The target is an acyltransferase from the Terrabacteria group, and the binder is a minibinder of 66 residues.

Target sequence: MSEAIISNLAADPDAIVVGQNSHIRGQLLTYGHGGQITIGDWCYVGARSELWSMESISIGDRVLIAHDVNIHDGTAHSRVAAERHRHFRHIVERGHPTTAKQLPGVFSSAIVIEDDVWISFGVTILKGVTIGQGSIIAAGSVVTKDVPPQTLYRCQISPILTPLSAVLQPGQLT
Starting binder sequence: GMRPGDVYRFANWTVTVLEVIEDDSPRALVRVEIKNKDDPPKTYPAILELDAAGRAIELRIFYPDN

This is the structural model for those sequences.
């Protein structure tokens, strides 16, 4: 099954703009307290991919976003445990915050994805990143820094192997 | 409640309700026509959600092949 979910929680008809010949098969979400998503012409947003904006996500023309991609321009919660707990407690008791003033320690920074970029499946793009035109982001990458134009970005993954004898008490190995 | 012929601006799209299949406020299962600028209009089954002021806040579109 294929579906798109478009959530404009502030009900601002200008918060989400999708260009001509662009196909959305994932989720576009702008928060009640802010957010802007602009997608140019001839783009594809694959199934189960999430573009969640509390500030700005700008996508140029002819951008291919595969399935299971996460593009979030905010940090969701404060790094300070007490603030993070207060945020969760507010949601439970009063619902989601409706202004940025209710979200101390939550930060956002615009994401820009320029023309002709290809984002393969399983990629995560963090706040404040600019991906230069024509670049390719390899599957499963986590993009934490700007990517120059015409660049193949991929993450090197090195396994960490820890014997159970180093983390368990001697009697627990049986 | 939603009726056939109702028009919503959602994203930069014009969403016209063609049929109300099941109205379960604040959501309804509908058949809609979606018009984006000069693109040919397309018709889809969808779930449309309104806020308390009757503005569209969520559209879930079901595609036959994706």
């Amino acid at each position: 099954m294929s579906e798109a979910i478009i959530s404009n929680l502030a009900a601002d008809p200008d918060a989400i703009v999708v260009g001509q010949n662009s196909h959305i098969r994932g989720q576009l979400l702008t928060y009640g307290h802010g957010g802007q998503i602009t997608i140019g012409d001839w783009c594809y947003v694959g199934a189960r991919s999430e573009l969640w904006s509390m500030e700005s996500i700008s996508i140029g023309d002819r951008v291919l976003i595969a399935h299971d991609v996460n593009i979030h321009d905010g940090t969701a919660h404060s790094r300070v445990a007490a603030e993070r707990h207060r945020h969760f407690r507010h949601i439970v008791e009063r619902g989601h915050p409706t202004t940025a003033k209710q979200l101390p320690g939550v930060f956002s920074s615009a994401i820009v994805i320029e023309d002709d970029v290809w984002i393969s499946f399983g990629v995560t793009i963090l706040k404040g990143v600019t991906i230069g035109q024509g670049s390719i982001i390899a599957a499963g990458s986590v993009v934490t820094k700007d990517v120059p134009p015409q660049t193949l970005y991929r993450c090197q993954i090195s396994p960490i192997l820890t014997p159970l004898s180093a983390v368990l008490q001697p009697g627990q190995l049986t | 409640g939603m009726r056939p012929g109702d028009v919503y601006r959602f994203a930069n799209w014009t969403v016209t309700v063609l049929e109300v299949i099941e109205d379960d406020s604040p959501r309804a299962l509908v058949r809609v026509e979606i018009k984006n600028k000069d693109d040919p209009p397309k018709t889809y089954p969808a779930i449309l959600e309104l806020d308390a002021a009757g503005r569209a806040i969520e559209l879930r579109i079901f595609y036959p092949d994706n």

Every structure here is a computed model, and every gain or loss in binding is a computational prediction that no measurement has confirmed.

The first step makes two replacements in the binder: arginine 55 to tryptophan and tyrosine 63 to tryptophan. Arg55 lies in a loop and rests against the target's Ala11. Tyr63, on the binder's fifth strand, pairs backbone to backbone with the target's Ser2, lies against Ser2, Glu3, Ala4 and Arg25, and hydrogen-bonds through its side chain to the backbone of Ile24. What this double variant does to binding, relative to the running best, is predicted to be a large reduction, so the starting design stays. Neither tryptophan settles into a reliable modelled position, so the contacts cannot explain the loss, and the two replacements cannot be told apart.

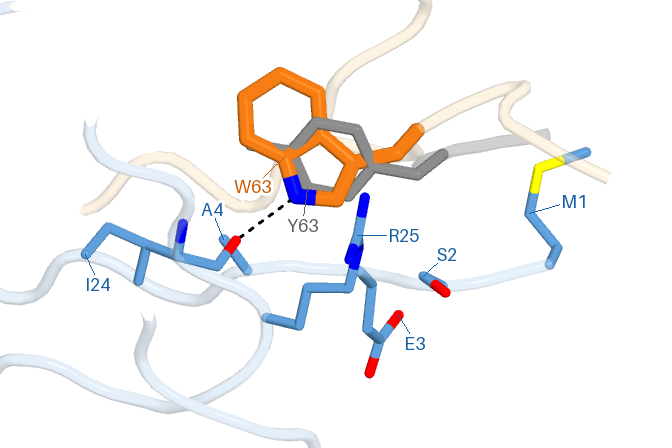
Close-up of tyrosine 63 to tryptophan, with the old side chain in gray, the new one in orange and the target's Met1, Ser2, Glu3, Ala4, Ile24 and Arg25 in blue. Here and below, any dashes link polar atoms that lie close in one sampled model; some don't hold up in repeat predictions, and the text doesn't count them.

The next step is a single replacement, leucine 59 to phenylalanine. Leu59 sits mid-strand on strand 5, and its listed contact is made by its backbone, which pairs with the backbone of the target's Ile6. The predicted verdict on leucine 59 to phenylalanine is reduced binding, and the running best is unchanged. The backbone pairing survives in the model, so the contacts do not account for the drop. One possible inference is that the larger aromatic ring is poorly accommodated here.

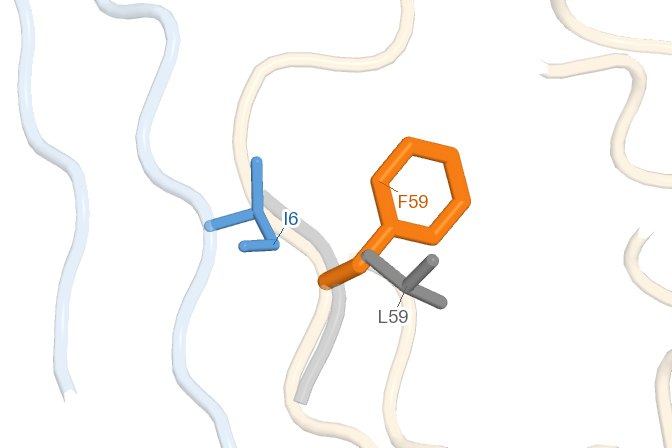
Close-up of leucine 59 to phenylalanine, with the target's Ile6.

Now two replacements arrive together: lysine 37 to aspartate and tyrosine 63 to phenylalanine. Lys37 is a loop residue lying against the target's Gln20. Tyr63 has the contacts described in the first step, and phenylalanine differs from it only by lacking the hydroxyl group. Against the target, this variant is predicted to perform better than the running best, and it is carried forward. In the model, Asp37 hydrogen-bonds to Gln20. Phe63 keeps its backbone pairing with Ser2 and its packing on Ser2, Glu3, Ala4 and Arg25, but gives up the bond to Ile24. That bond is evidently not essential to the predicted gain, though the pair does not reveal which replacement brings it.

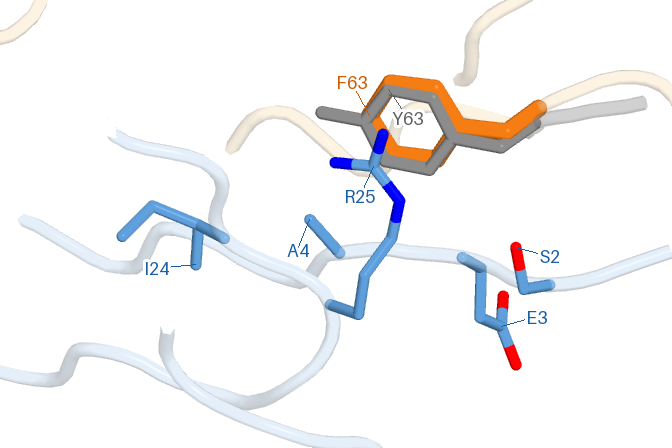
Close-up of tyrosine 63 to phenylalanine, with the target's Ser2, Glu3, Ala4, Ile24 and Arg25.

Next comes aspartate 65 to leucine, near the binder's C-terminal end. Asp65 lies against the target's Met1 and its side chain hydrogen-bonds to that residue's backbone. The leucine variant is predicted to bind more weakly than the running best, so Asp65 is kept. Leu65 still lies against Met1 but cannot make the hydrogen bond. The likely reason is that lost polar contact, which added greasiness does not repay.

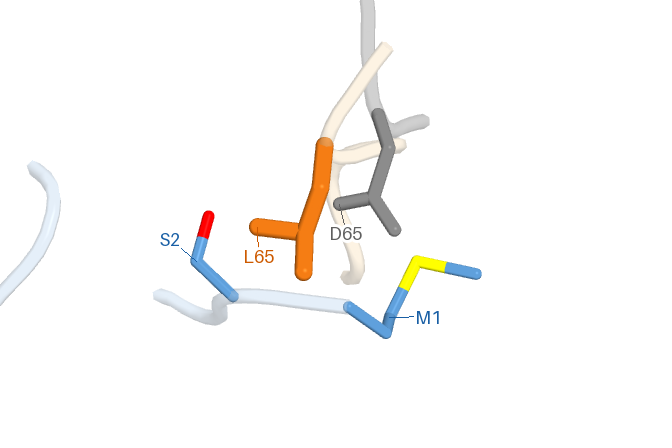
Close-up of aspartate 65 to leucine, with the target's Met1 and Ser2.

The following step returns to the loop with aspartate 37 to glutamate. This keeps the negative charge and lengthens the side chain by one carbon. Asp37 hydrogen-bonds to the target's Gln20. In the predictions, the glutamate variant matches the running best, and aspartate stays in place. Glu37 makes only slight contact with Gln20, so the hydrogen bond seen with aspartate probably contributes little to predicted binding.

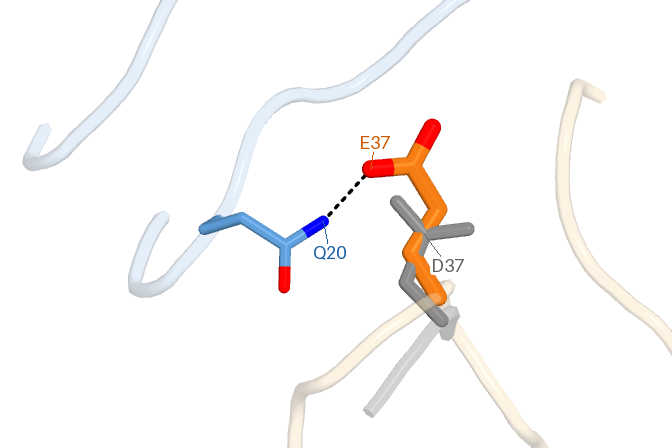
Close-up of aspartate 37 to glutamate, with the target's Gln20.

Two strand 5 residues change in the next step: glutamate 58 to threonine and phenylalanine 63 to arginine. Glu58 packs against the target's Ile5 and Ser7 and hydrogen-bonds to Ser7. Phe63 pairs with Ser2 and covers Ser2, Glu3, Ala4 and Arg25. What this pair does to binding, relative to the running best, is predicted to be a large reduction, and neither replacement is kept. Thr58 has only faint contact with its surroundings. Arg63 forms a salt bridge with the target's Glu3 but also brings its positive charge near the target's Arg25. Meanwhile the binder's own Arg60 loses its salt bridge with Glu3. A plausible reading is that the new arginine takes over a partner already in use, but the shared result cannot be divided between the two positions.

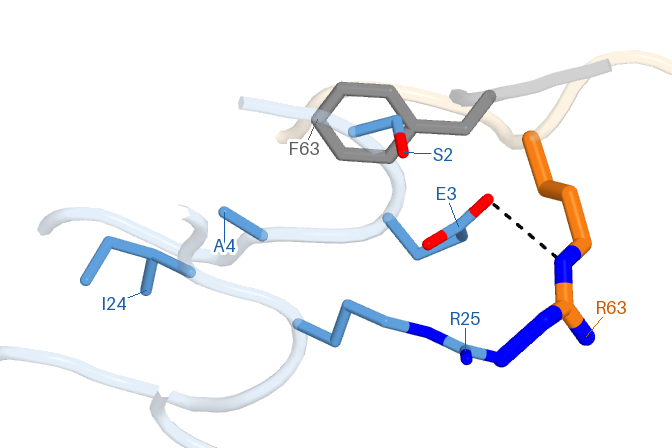
Close-up of phenylalanine 63 to arginine, with the target's Ser2, Glu3, Ala4, Ile24 and Arg25.

Leucine 59 to phenylalanine now comes back, this time in a binder carrying Asp37 and Phe63. As before, residue 59 pairs by backbone with the target's Ile6. The predicted verdict is again reduced binding, this time by a large margin, and leucine remains. The pairing with Ile6 holds once more, but contacts shift elsewhere: the binder's Phe10 no longer packs on Asn8, Trp13 no longer packs on Val18, and Asn36 loses its bond to the backbone of Val18. The bulkier ring may be disturbing its surroundings, an inference that fits both attempts.

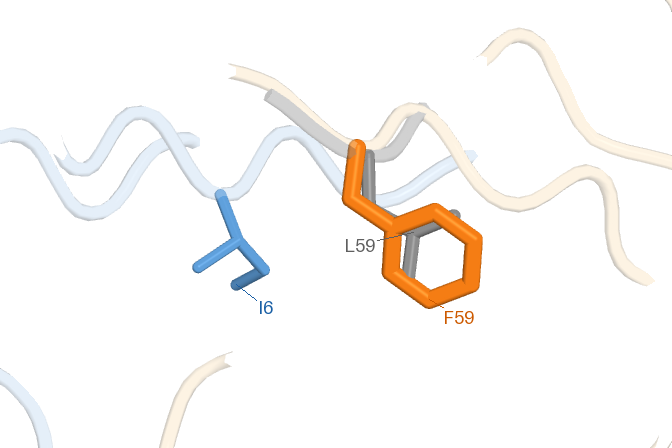
Close-up of leucine 59 to phenylalanine in the updated binder, with the target's Ile6.

The next replacement is asparagine 36 to glutamine, which keeps the amide group and adds one carbon of reach. In the running best, this loop residue's side chain hydrogen-bonds to the backbone of the target's Val18 and to Gln20. Against the target, the glutamine variant is predicted to perform better than the running best, and it becomes the new one. Gln36 bonds to the backbone of both Val18 and Gly19, while the bond to Gln20 disappears. The extra length probably helps the amide serve two backbone positions.

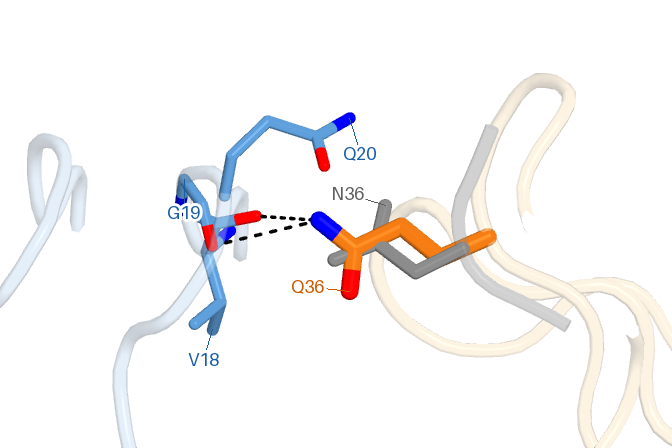
Close-up of asparagine 36 to glutamine, with the target's Val18, Gly19 and Gln20.

Then alanine 56 to methionine is tried. Ala56 is a small loop residue just before strand 5, with only marginal contact to the target's Asn8 and Ala11. The methionine variant is predicted to bind more weakly than the running best, and alanine stays. Met56 gains no real contact of its own, and the binder's Asn12 loses its backbone pairing with the target's Ile16. The larger side chain may push the model slightly out of register, at a cost that its own contacts do not offset.

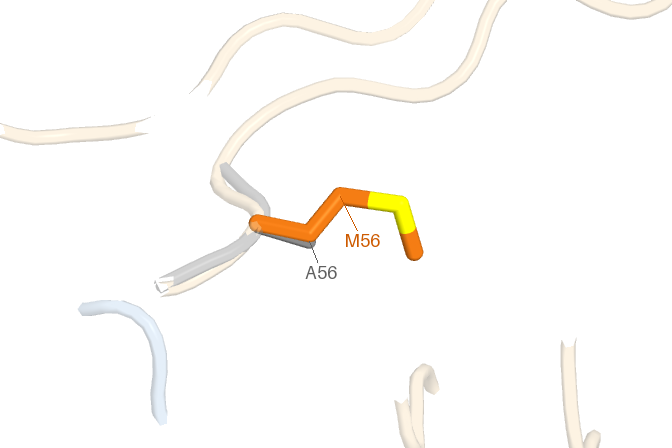
Close-up of alanine 56 to methionine, where no target residue is close enough to be drawn.

Phenylalanine 63 to arginine is now tested alone, with Glu58 left intact. Phe63 still pairs with Ser2 and covers Ser2, Glu3, Ala4 and Arg25. In the predictions, this variant falls far below the running best, and phenylalanine is retained. Arg63 has lost the pairing and nearly all the packing, keeping only a faint touch on Glu3, and Arg60 again loses its salt bridge with Glu3. Here the arginine by itself is enough for a large predicted loss, probably because a charged side chain replaces an aromatic one beside the target's own Arg25.

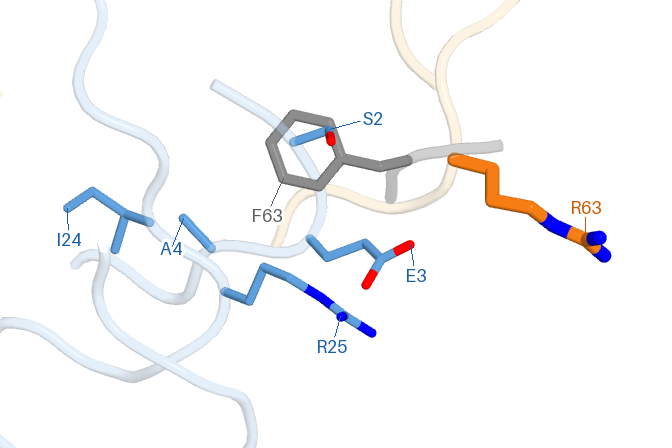
Close-up of phenylalanine 63 to arginine made alone, with the target's Ser2, Glu3, Ala4, Ile24 and Arg25.

The next step is arginine 60 to methionine. Arg60, on strand 5, packs on the target's Glu3 and Ile5 and forms a salt bridge with Glu3. What the methionine variant does to binding, relative to the running best, is predicted to be a large reduction, so arginine stays. Met60 still packs on both residues, but it has no charge to offer Glu3. With the packing preserved, the missing salt bridge is the likeliest cause.

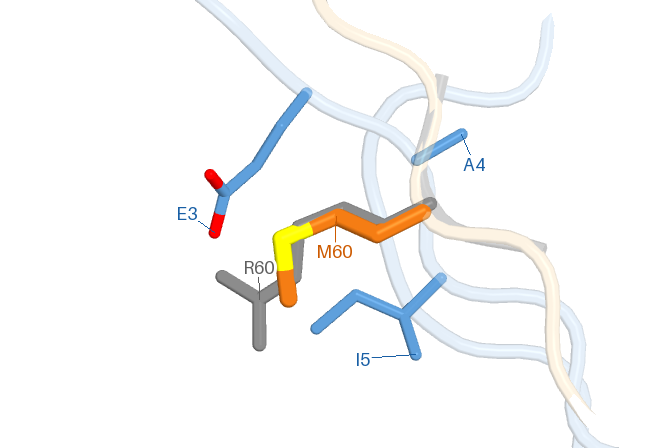
Close-up of arginine 60 to methionine, with the target's Glu3, Ala4 and Ile5.

Attention moves to strand 1 with phenylalanine 10 to methionine. Phe10 packs on the target's Ile6 and Asn8. The predicted verdict on this replacement is improved binding, and Met10 is carried forward. It packs on the same two residues, so the listed contacts do not explain the gain. Perhaps a flexible, nonaromatic side chain fits this surface more easily.

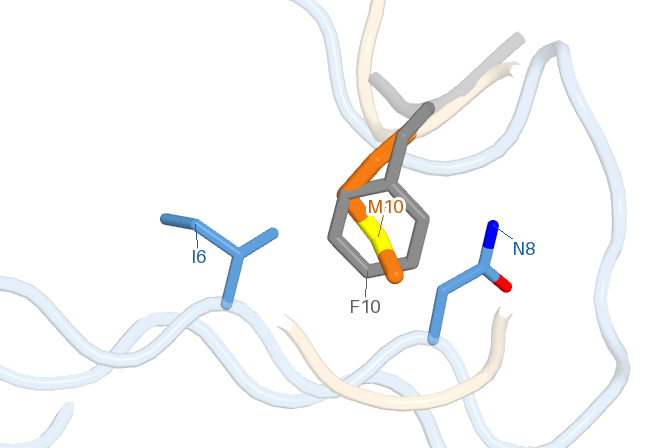
Close-up of phenylalanine 10 to methionine, with the target's Ile6 and Asn8.

Two replacements follow together: methionine 10 back to phenylalanine, and phenylalanine 62 to methionine. Met10 packs on Ile6 and Asn8, while Phe62, on strand 5, packs on the target's Met1 and Glu3. Against the target, the double variant is predicted to perform worse than the running best, and both residues are left as they were. Phe10 recovers its familiar contacts, whereas Met62 keeps Met1 and loses Glu3. That lost packing may contribute, but so may the reversal at position 10, and this step does not separate them.

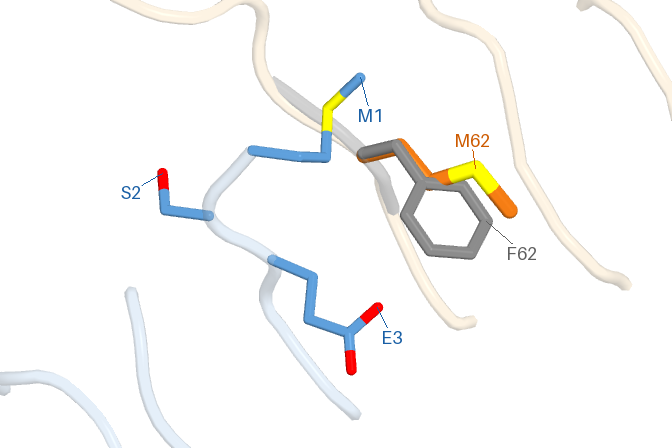
Close-up of phenylalanine 62 to methionine, with the target's Met1, Ser2 and Glu3.

Position 59 is revisited with leucine 59 to glutamate, which puts a charge where a greasy side chain stood. Leu59 still pairs by backbone with Ile6. The glutamate variant is predicted to bind far more weakly than the running best, and leucine stays. Glu59 has no reliable modelled position, so no contact can be blamed. The loss of a nonpolar side chain is a reasonable suspect.

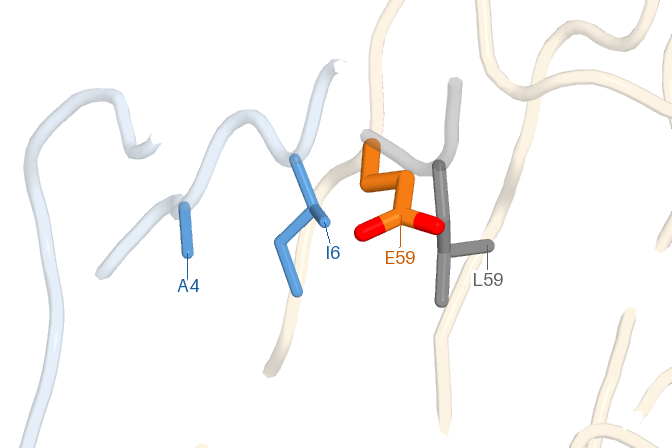
Close-up of leucine 59 to glutamate, with the target's Ala4 and Ile6.

Next is methionine 10 to tyrosine, which brings back an aromatic ring and adds a hydroxyl. Met10 packs on Ile6 and Asn8. In the predictions, the tyrosine variant falls well short of the running best, and methionine is kept. Tyr10 packs on the same residues and even hydrogen-bonds to the backbone of both, so added contacts do not bring better predicted binding. The result fits the idea that an aromatic ring suits this spot less well than methionine.

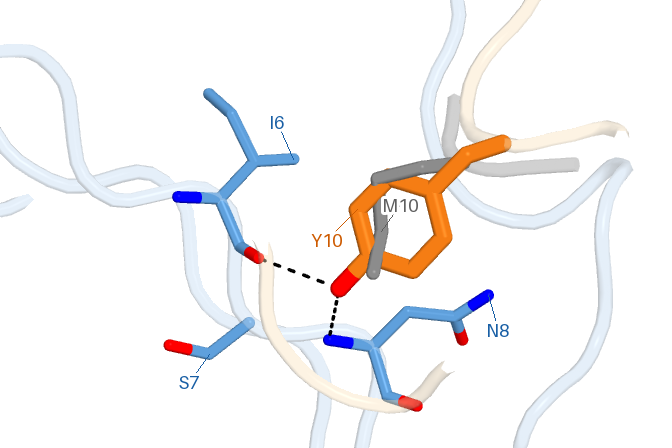
Close-up of methionine 10 to tyrosine, with the target's Ile6, Ser7 and Asn8.

Finally, arginine 9 to leucine removes a positive charge from strand 1. In the starting model Arg9 packed on the target's Pro13 and formed a salt bridge with Asp14, but in the running best it has no steady contact with the target. What the leucine variant does to predicted binding, relative to the running best, is essentially nothing, and arginine is left in place. Leu9 has no steady contact either, which probably explains why the change matters so little.

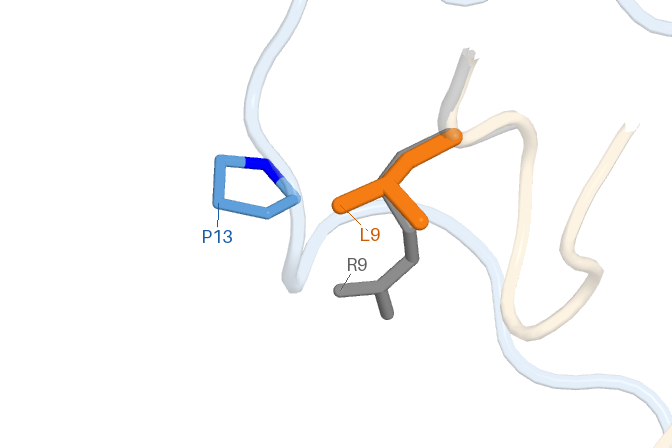
Close-up of arginine 9 to leucine, with the target's Pro13.

The overall best design therefore carries four replacements: phenylalanine 10 to methionine, asparagine 36 to glutamine, lysine 37 to aspartate and tyrosine 63 to phenylalanine. It is predicted to bind far better than the starting design.

Final binder sequence: GMRPGDVYRMANWTVTVLEVIEDDSPRALVRVEIKQDDDPPKTYPAILELDAAGRAIELRIFFPDN

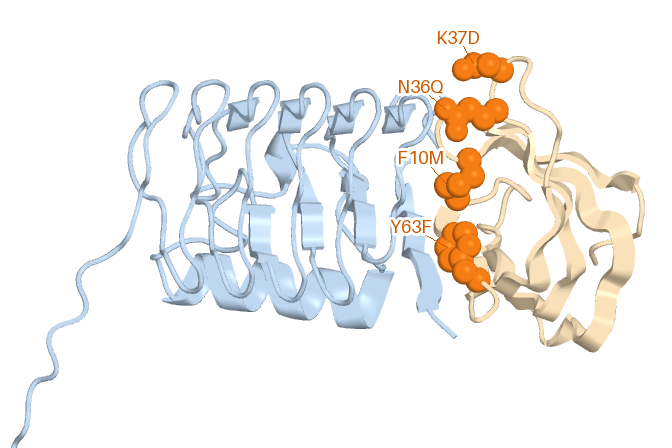
The whole final complex, with the target in pale blue, the binder in pale orange and the side chains that differ from the start shown as orange spheres.

What does this target want from a binder? The predictions favor a strand whose backbone pairs with the target's edge, with binder residues 57, 59, 61 and 63 meeting the target's Asn8, Ile6, Ala4 and Ser2. Along that strand, position 63 calls for an aromatic side chain such as phenylalanine; arginine is costly there even alone, and tryptophan fares badly in a pair that leaves its own share unknown. Position 60 needs a positive charge to meet the target's Glu3, since packing alone does not suffice. Position 59 favors leucine over both phenylalanine and glutamate, for reasons the contacts leave open. Phe62 and Glu58 are best kept, though each was changed only alongside another residue.

Around the strand, position 10 favors methionine over phenylalanine or tyrosine. Position 36 favors a long amide that reaches the backbone of Val18 and Gly19. Position 37 accepts either acid, and position 65 favors aspartate, which can bond to the backbone of Met1. Position 56 should stay small, while position 9 looks free to vary. The things to avoid are a second positive charge near the target's Arg25, extra bulk at positions 56 and 59, and the assumption that more contacts must mean stronger predicted binding.